# Exploring a nanobody interface with an acylphosphatase

The target is an acylphosphatase from Verrucomicrobiota. The site is a largely helical surface, bordered by loops and rich in acidic side chains, and the binder is a nanobody of 118 residues.

Target sequence: MWVGGVEDWREKGQNCGMVAKRISYRGKVQGVGFRYSVRQIAEGFTISGHATNQPDGTVEVFLQGDREEVEGMEKEIGVSHLAGFIREANGKEVESVPGLKGFQIQ

Starting nanobody sequence: QVQLQESGGGLVQAGGSLRLSCTTSGFSISTYVSSWFRQAPGEEREFVGRISRAGSFTRYADSVKGRFTISRDNAKNTFYLQMNSLKTEDTAVYYCAAANFLRGKEYWGQGTQVTVSS

A model of the two together, with the target as the first chain:
């Protein structure tokens, strides 16, 4: 659900077309505020998901929402200030998670 | 102090174009999501469009898709709404807004009137 203590100024989501994508980011992505920055970027999108530090030094980002929003957010991460930290990004469409809300750092 | 100021509103003939600007001061818009809304008399305020922080993503209400374009110039602390092929039903007060929801900050302009005559 998209609601906050502020006006709902995102377009209300459509029920059809929900997709999920898991993206593995490699580079100087841990210990630099990467997950926090991804969460901030998510504020501009109608997206549920999370960003997780992995033991191998990567960050896994899970994005779920309307396809246009998911693809748009993936692009935004890559053209943001985070681009300088990313050496490699490998994404794959995966099964969606019913009932997932918000964007969490794990 | 933080301010958002719309400009560019006015009277325009149907089929015409108008460009609205939203200039911000007291903060950098580069960390804010930016949106345009509108409200016609007797109606609820309605979403017009949104532009992401880096400007690489835009989303529009179906009623304006293909006719309106949002852009931003973070160096000038300004974002825009280009309105083409205007219709009388586009008549409304247009508001710009900027938000950083994680920091609990949301700012709104005072509104600018757009009137489309047939």
């Amino acid at each position: 659900m998209w609601v906050g203590g502020v006006e709902d100024w995102r377009e209300k989501g459509q029920n059809c077309g929900m997709v999920a994508k898991r993206i593995s980011y490699r580079g100087k992505v841990q210990g630099v505020g990467f997950r926090y920055s991804v969460r901030q970027i998510a504020e501009g999108f109608t997206i549920s998901g999370h960003a997780t530090n992995q033991p191998d030094g990567t960050v896994e980002v899970f994005l779920q929402g309307d396809r246009e929003e998911v693809e748009g957010m993936e692009k935004e991460i890559g053209v943001s200030h985070l681009a300088g930290f990313i050496r490699e990004a490998n994404g794959k469409e995966v099964e969606s998670v019913p009932g997932l809300k918000g964007f969490q750092i794990q | 102090q933080v301010q958002l100021q719309e400009s560019g509103g006015g009277l325009v003939q149907a089929g015409g174009s108008l460009r609205l600007s939203c200039t911000t001061s007291g903060f950098s818009i580069s960390t804010y999501v930016s949106s345009w809304f509108r409200q016609a008399p007797g109606e609820e305020r309605e979403f017009v469009g949104r532009i992401s922080r880096a400007g690489s993503f835009t989303r529009y209400a179906d009623s304006v898709k293909g006719r309106f374009t949002i852009s931003r110039d973070n160096a000038k602390n300004t974002f825009y709404l280009q309105m083409n092929s205007l219709k009388t039903e586009d008549t409304a007060v247009y508001y710009c807004a900027a938000a950083n929801f994680l920091r609990g900050k949301e700012y709104w302009g005072q509104g600018t009137q757009v009137t489309v005559s047939s």

Numbering runs sequentially along each chain, with no antibody scheme. All structures and binding outcomes here are computed, not measured. Each trial makes replacements in the running best, which at first is the starting nanobody.

Trial 1. Arg59Lys changes a CDR2 arginine that forms salt bridges with target Glu11, Asp66, Glu68 and Glu69. The variant is predicted to keep its affinity, and the running best stays. Lysine bridges only to Glu68, which suggests that a positive charge here matters more than the full network.

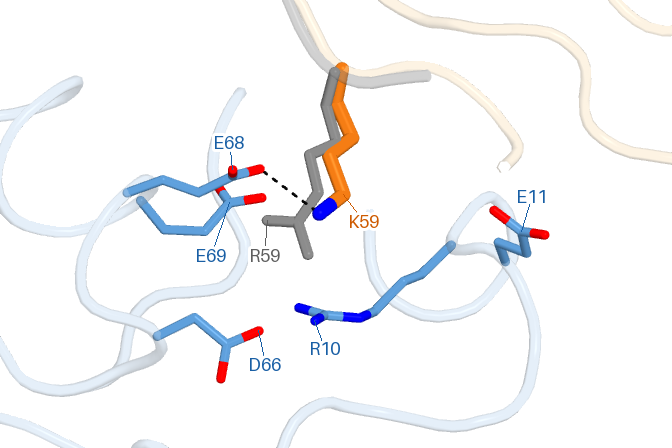
Arg59Lys near target Glu11, Asp66, Glu68 and Glu69, with the old side chain gray, the new one orange and target residues blue. Dashes in these pictures mark polar contacts in a single prediction; the text goes by what most predictions agree on, which may be fewer bonds.

Trial 2. Ser52Trp/Glu106Gly alters CDR2 and CDR3. The serine rests against target Phe45 and hydrogen-bonds to Glu76, while the glutamate grazes target Trp9. In the model, this looks like a far worse binder than the running best. No reliable pose emerges. Tryptophan may crowd the serine's space, but this trial cannot separate the two replacements.

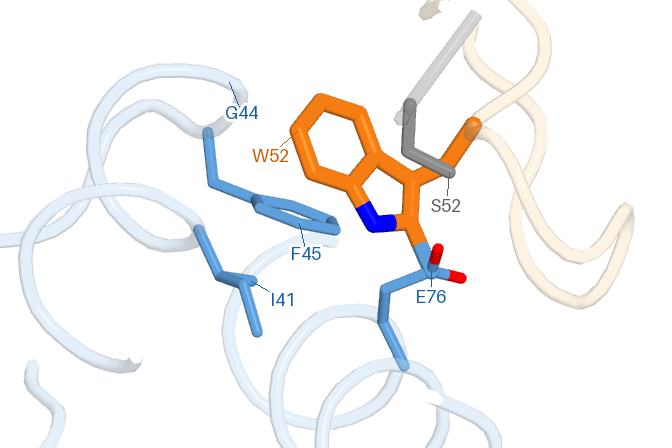
Ser52Trp near target Ile41, Gly44, Phe45 and Glu76.

Trial 3. Ser52Phe changes only that serine, the partner of target Phe45 and Glu76. The binder is predicted to rank far below the running best. Again it cannot be placed with confidence, probably because the ring adds bulk while removing the hydrogen-bonding hydroxyl.

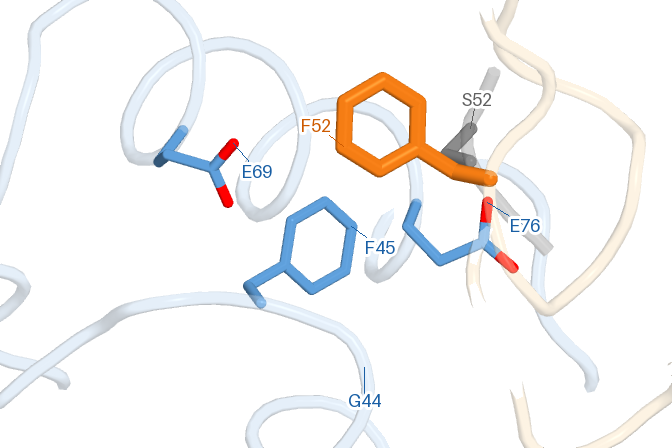
Ser52Phe near target Gly44, Phe45, Glu69 and Glu76.

Trial 4. Ser56Leu replaces a CDR2 serine that makes side-chain and backbone hydrogen bonds with target Glu76. From what the model says, it likely diminishes binding. Leucine leans on target Val79 but makes neither bond, apparently a poor trade.

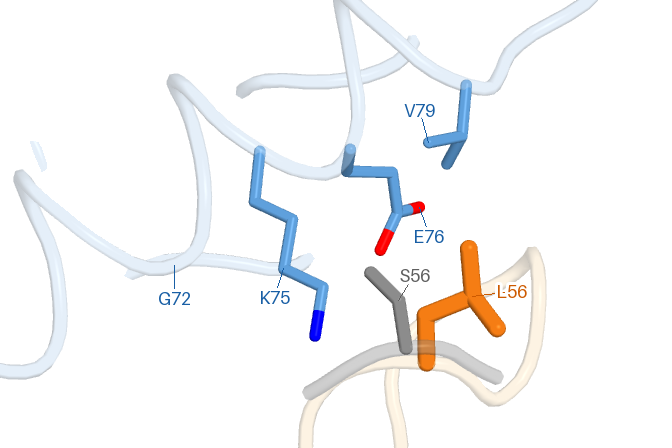
Ser56Leu near target Lys75, Glu76 and Val79.

Trial 5. Ala54Leu/Phe101Leu puts leucine in two loops. The CDR2 alanine touches target Glu76, with a backbone hydrogen bond. The CDR3 phenylalanine lies against target Val6, Trp9, Arg10 and Glu43, its backbone bonding to the last. The variant behaves as an improved binder in the model and becomes the running best. Leu54 keeps the alanine's contacts and adds target Ser80, while Leu101 only brushes target Glu43. The pose shifts, and binder Val33, Ser35 and Phe37 leave target Trp9. Added packing or the new seating could explain the gain, but neither replacement is tested alone.

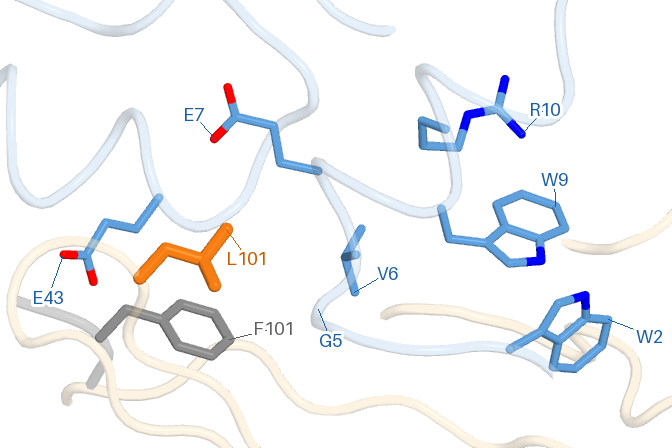
Phe101Leu near target Val6, Trp9, Arg10 and Glu43.

Trial 6. Arg50Asn/Phe57Tyr changes two CDR2 residues. The arginine forms a salt bridge with target Glu69 and a hydrogen bond to the Gly44 backbone. The phenylalanine nestles among target Phe45, Glu68, Glu69 and Gly72. The variant is predicted to lose much of its affinity. It has no dependable pose, and the missing charge, the added hydroxyl or both could be responsible.

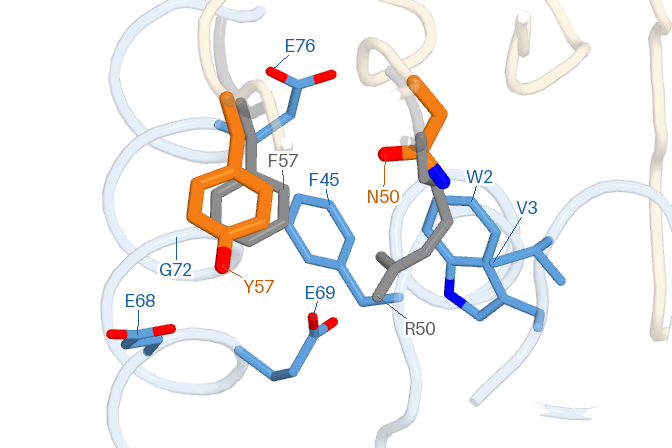
Arg50Asn/Phe57Tyr near target Phe45, Glu68, Glu69 and Gly72.

Trial 7. Asn100Arg replaces a CDR3 residue in faint contact with target Glu43. The modelled variant looks neither better nor worse than the running best and is set aside. Some packing changes elsewhere, but arginine also scarcely reaches Glu43, so its opposite charge seems to go unused.

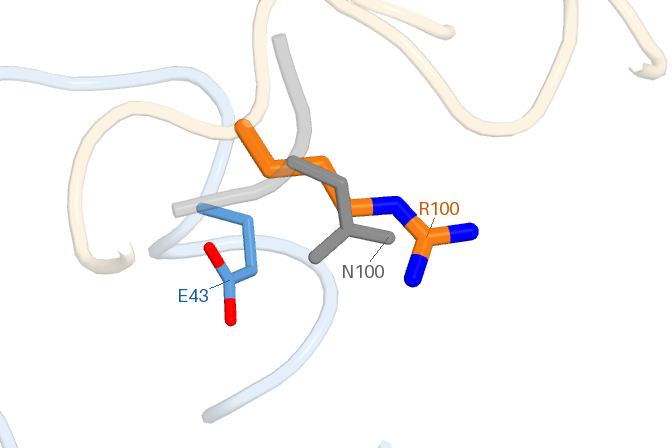
Asn100Arg near target Glu43.

Trial 8. Leu54Phe/Arg103Lys changes the leucine against target Glu76 and Ser80, plus a CDR3 arginine with no stable target contact. The binder is expected to rank alongside the running best, which stays. Phe54 keeps the leucine's contacts and reaches target Ile41, while Lys103 remains unengaged. Position 54 seems to have room for a ring, without a clear benefit.

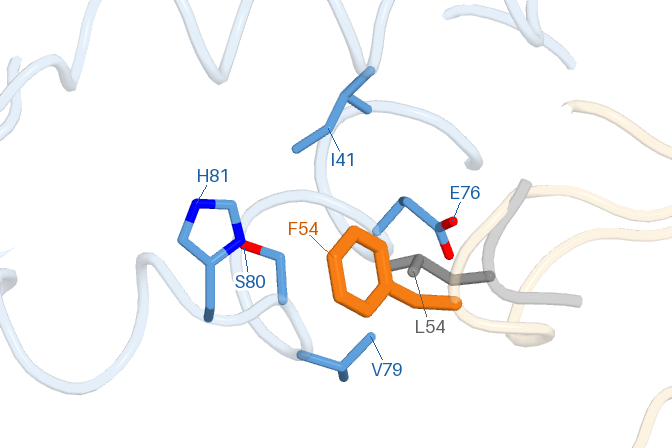
Leu54Phe near target Ile41, Glu76 and Ser80.

Trial 9. Glu106Arg reverses the charge of a CDR3 residue that now touches target Gly4 and hydrogen-bonds to the Gly5 backbone. The model suggests little effect on binding, and the replacement is not kept. In a shifted pose, arginine skims target Val6 and Glu7, while binder Leu101 meets target Gly44 and binder Trp108 meets target Trp2. The glutamate's contacts appear replaceable.

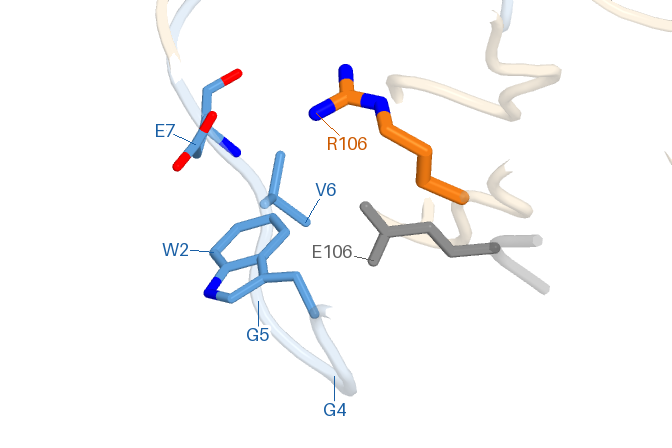
Glu106Arg near target Gly4, Gly5, Val6 and Glu7.

Trial 10. Ser52Gly/Arg103Lys removes the side chain touching target Phe45 and Glu76 and again swaps the unengaged arginine. The variant behaves as a compromised binder in the prediction. Neither new residue holds a target contact, and binder Leu54 loses its backbone bond to target Glu76. Since Arg103Lys also appears in the neutral trial 8, losing the serine is the likelier cause.

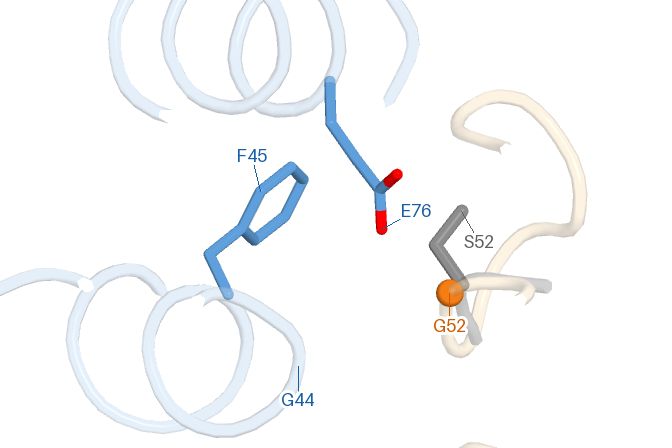
Ser52Gly near target Gly44, Phe45 and Glu76.

Trial 11. Ser56Arg replaces the other serine hydrogen-bonded to target Glu76. The variant suffers a large loss of predicted affinity, with no trustworthy pose. Together with the leucine result, this suggests that a short hydrogen-bond donor fits here better than a long side chain, even one of complementary charge.

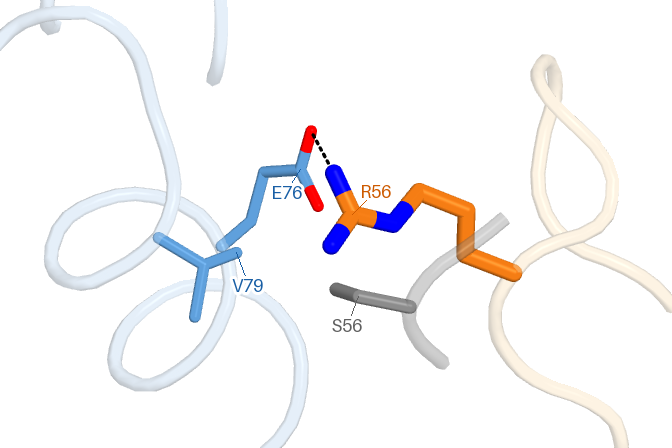
Ser56Arg near target Glu76 and Val79.

Trial 12. Asn100Asp puts an acid in place of the asparagine that grazes target Glu43. In the model, this looks like a better binder than the running best, and it is carried forward. Asp100 sits near Glu43, where like charges should repel, so its own contacts do not explain the gain. The benefit may be indirect: binder Asp62 gains a salt bridge with target Lys12, and binder Ser56 regains its backbone bond to target Glu76.

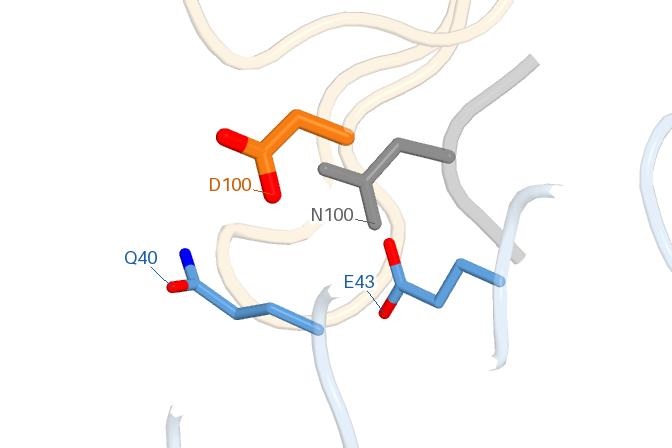
Asn100Asp near target Gln40 and Glu43.

Trial 13. Ala99Ser adds a hydroxyl to a CDR3 alanine resting on target Trp2. The binder is predicted to rank below the running best. The pose moves, serine meets target Val6 instead, and binder Asp62 loses its bridge to target Lys12. A nonpolar methyl group may suit the tryptophan better.

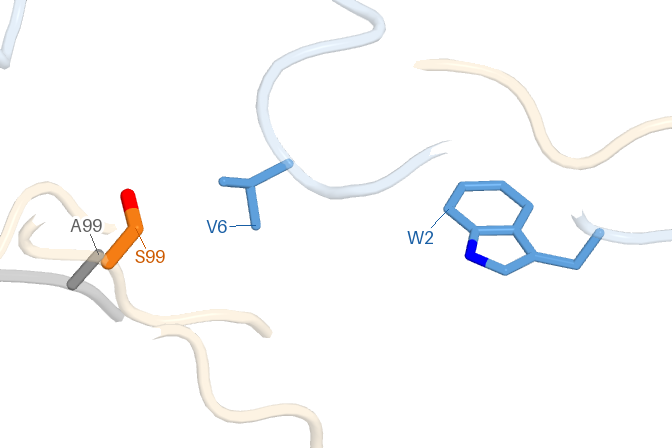
Ala99Ser near target Trp2 and Val6.

Trial 14. Phe57Ile replaces the ring lying among target Phe45, Glu68, Glu69 and Gly72. According to the model, it likely diminishes binding sharply. No convincing pose is found. Isoleucine is also hydrophobic, so the ring's flat shape and reach are probably what count.

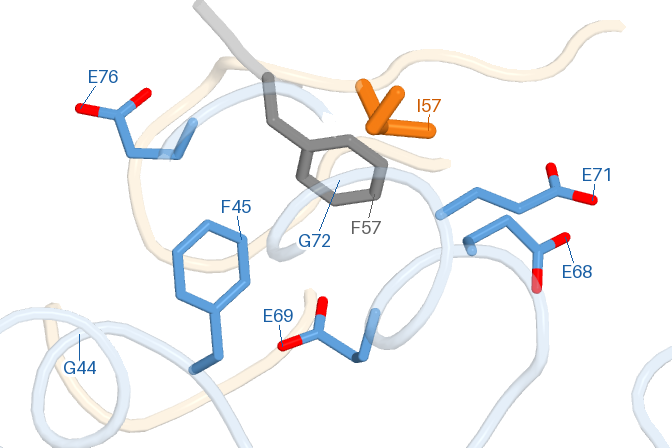
Phe57Ile near target Phe45, Glu68, Glu69 and Gly72.

Trial 15. Val33Leu lengthens a CDR1 side chain that touches target Trp2 and Gly44. The variant behaves as a weaker binder in the model. Leucine keeps only the Gly44 contact, the pose shifts, and the bridge from binder Asp62 to target Lys12 disappears. The extra length may nudge the nanobody out of its seat.

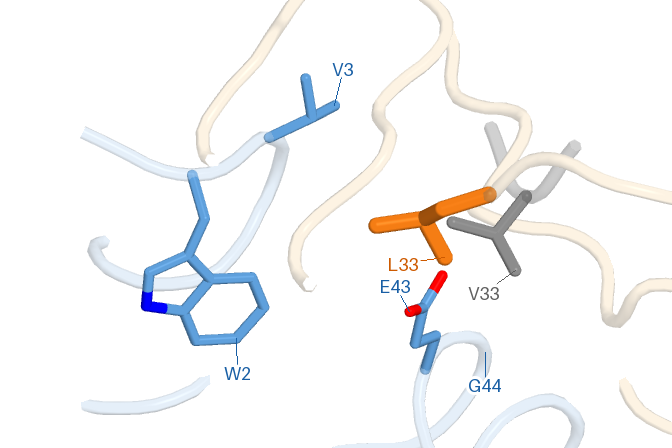
Val33Leu near target Trp2 and Gly44.

Trial 16. Asp100Arg/Arg103Ser changes the aspartate near target Glu43 and the arginine that lacks a steady partner. The variant is predicted to keep its affinity, so the running best stands. Arg100 lies against target Glu43, and Ser103 hydrogen-bonds to it through side chain and backbone. The shifted pose recovers packing on target Trp9 but gives up contacts with Gln40 and Lys12, so gains and losses may cancel.

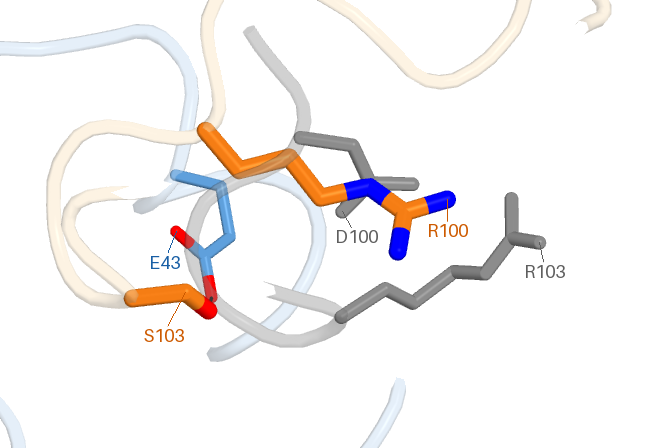
Asp100Arg/Arg103Ser near target Glu43, with the old binder laid onto the new pose.

Trial 17. Arg50Ala trims away the side chain that bonds to target Glu69 and the Gly44 backbone. The modelled variant looks like a far worse binder than the running best. It yields no reliable pose. With no second replacement involved, this points to the arginine as an anchor, and its loss could also account for trial 6.

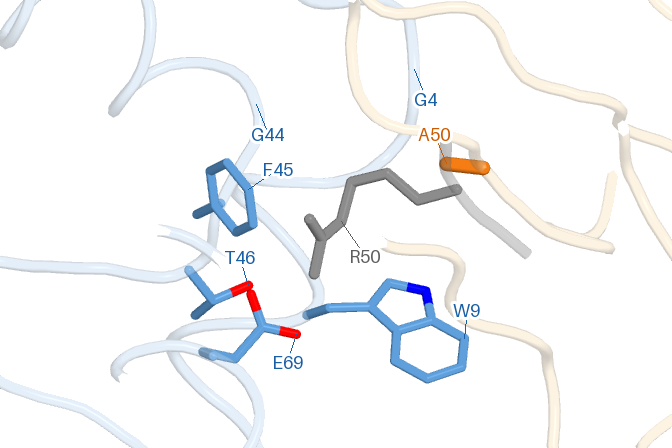
Arg50Ala near target Gly44, Phe45 and Glu69.

The best design overall carries Ala54Leu/Phe101Leu/Asn100Asp, from trials 5 and 12, and is predicted to bind far better than the starting nanobody, with a confidently modelled interface.

Final nanobody sequence: QVQLQESGGGLVQAGGSLRLSCTTSGFSISTYVSSWFRQAPGEEREFVGRISRLGSFTRYADSVKGRFTISRDNAKNTFYLQMNSLKTEDTAVYYCAAADLLRGKEYWGQGTQVTVSS

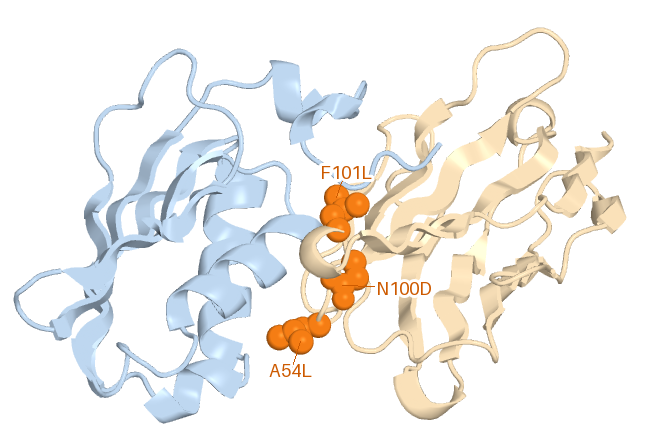
The final complex, with the target pale blue, the binder pale orange and the side chains that differ from the start as orange spheres.

For this target, the predictions favor an interface carried by CDR2. They call for arginine at binder position 50, facing target Glu69 and Gly44, and phenylalanine at 57, against target Phe45 and Gly72. Binder positions 52 and 56 do best with small serines that hydrogen-bond to target Glu76. Position 59 accepts either arginine or lysine beside the acidic cluster, and 54 accommodates a large hydrophobic side chain. Binder Arg53 and Leu102 engage target Gln40 and Glu43, though neither is varied.

Near target Trp2, the predictions prefer the binder's compact, nonpolar Val33 and Ala99. Binder positions 100, 103 and 106 are more forgiving, with aspartate favored over asparagine at 100. The changes to avoid are enlarging either Glu76-binding serine, stripping the side chain from Ser52, and giving up Arg50 or the Phe57 ring. Although the site is acidic, none of the replacements that introduce arginine improves predicted binding.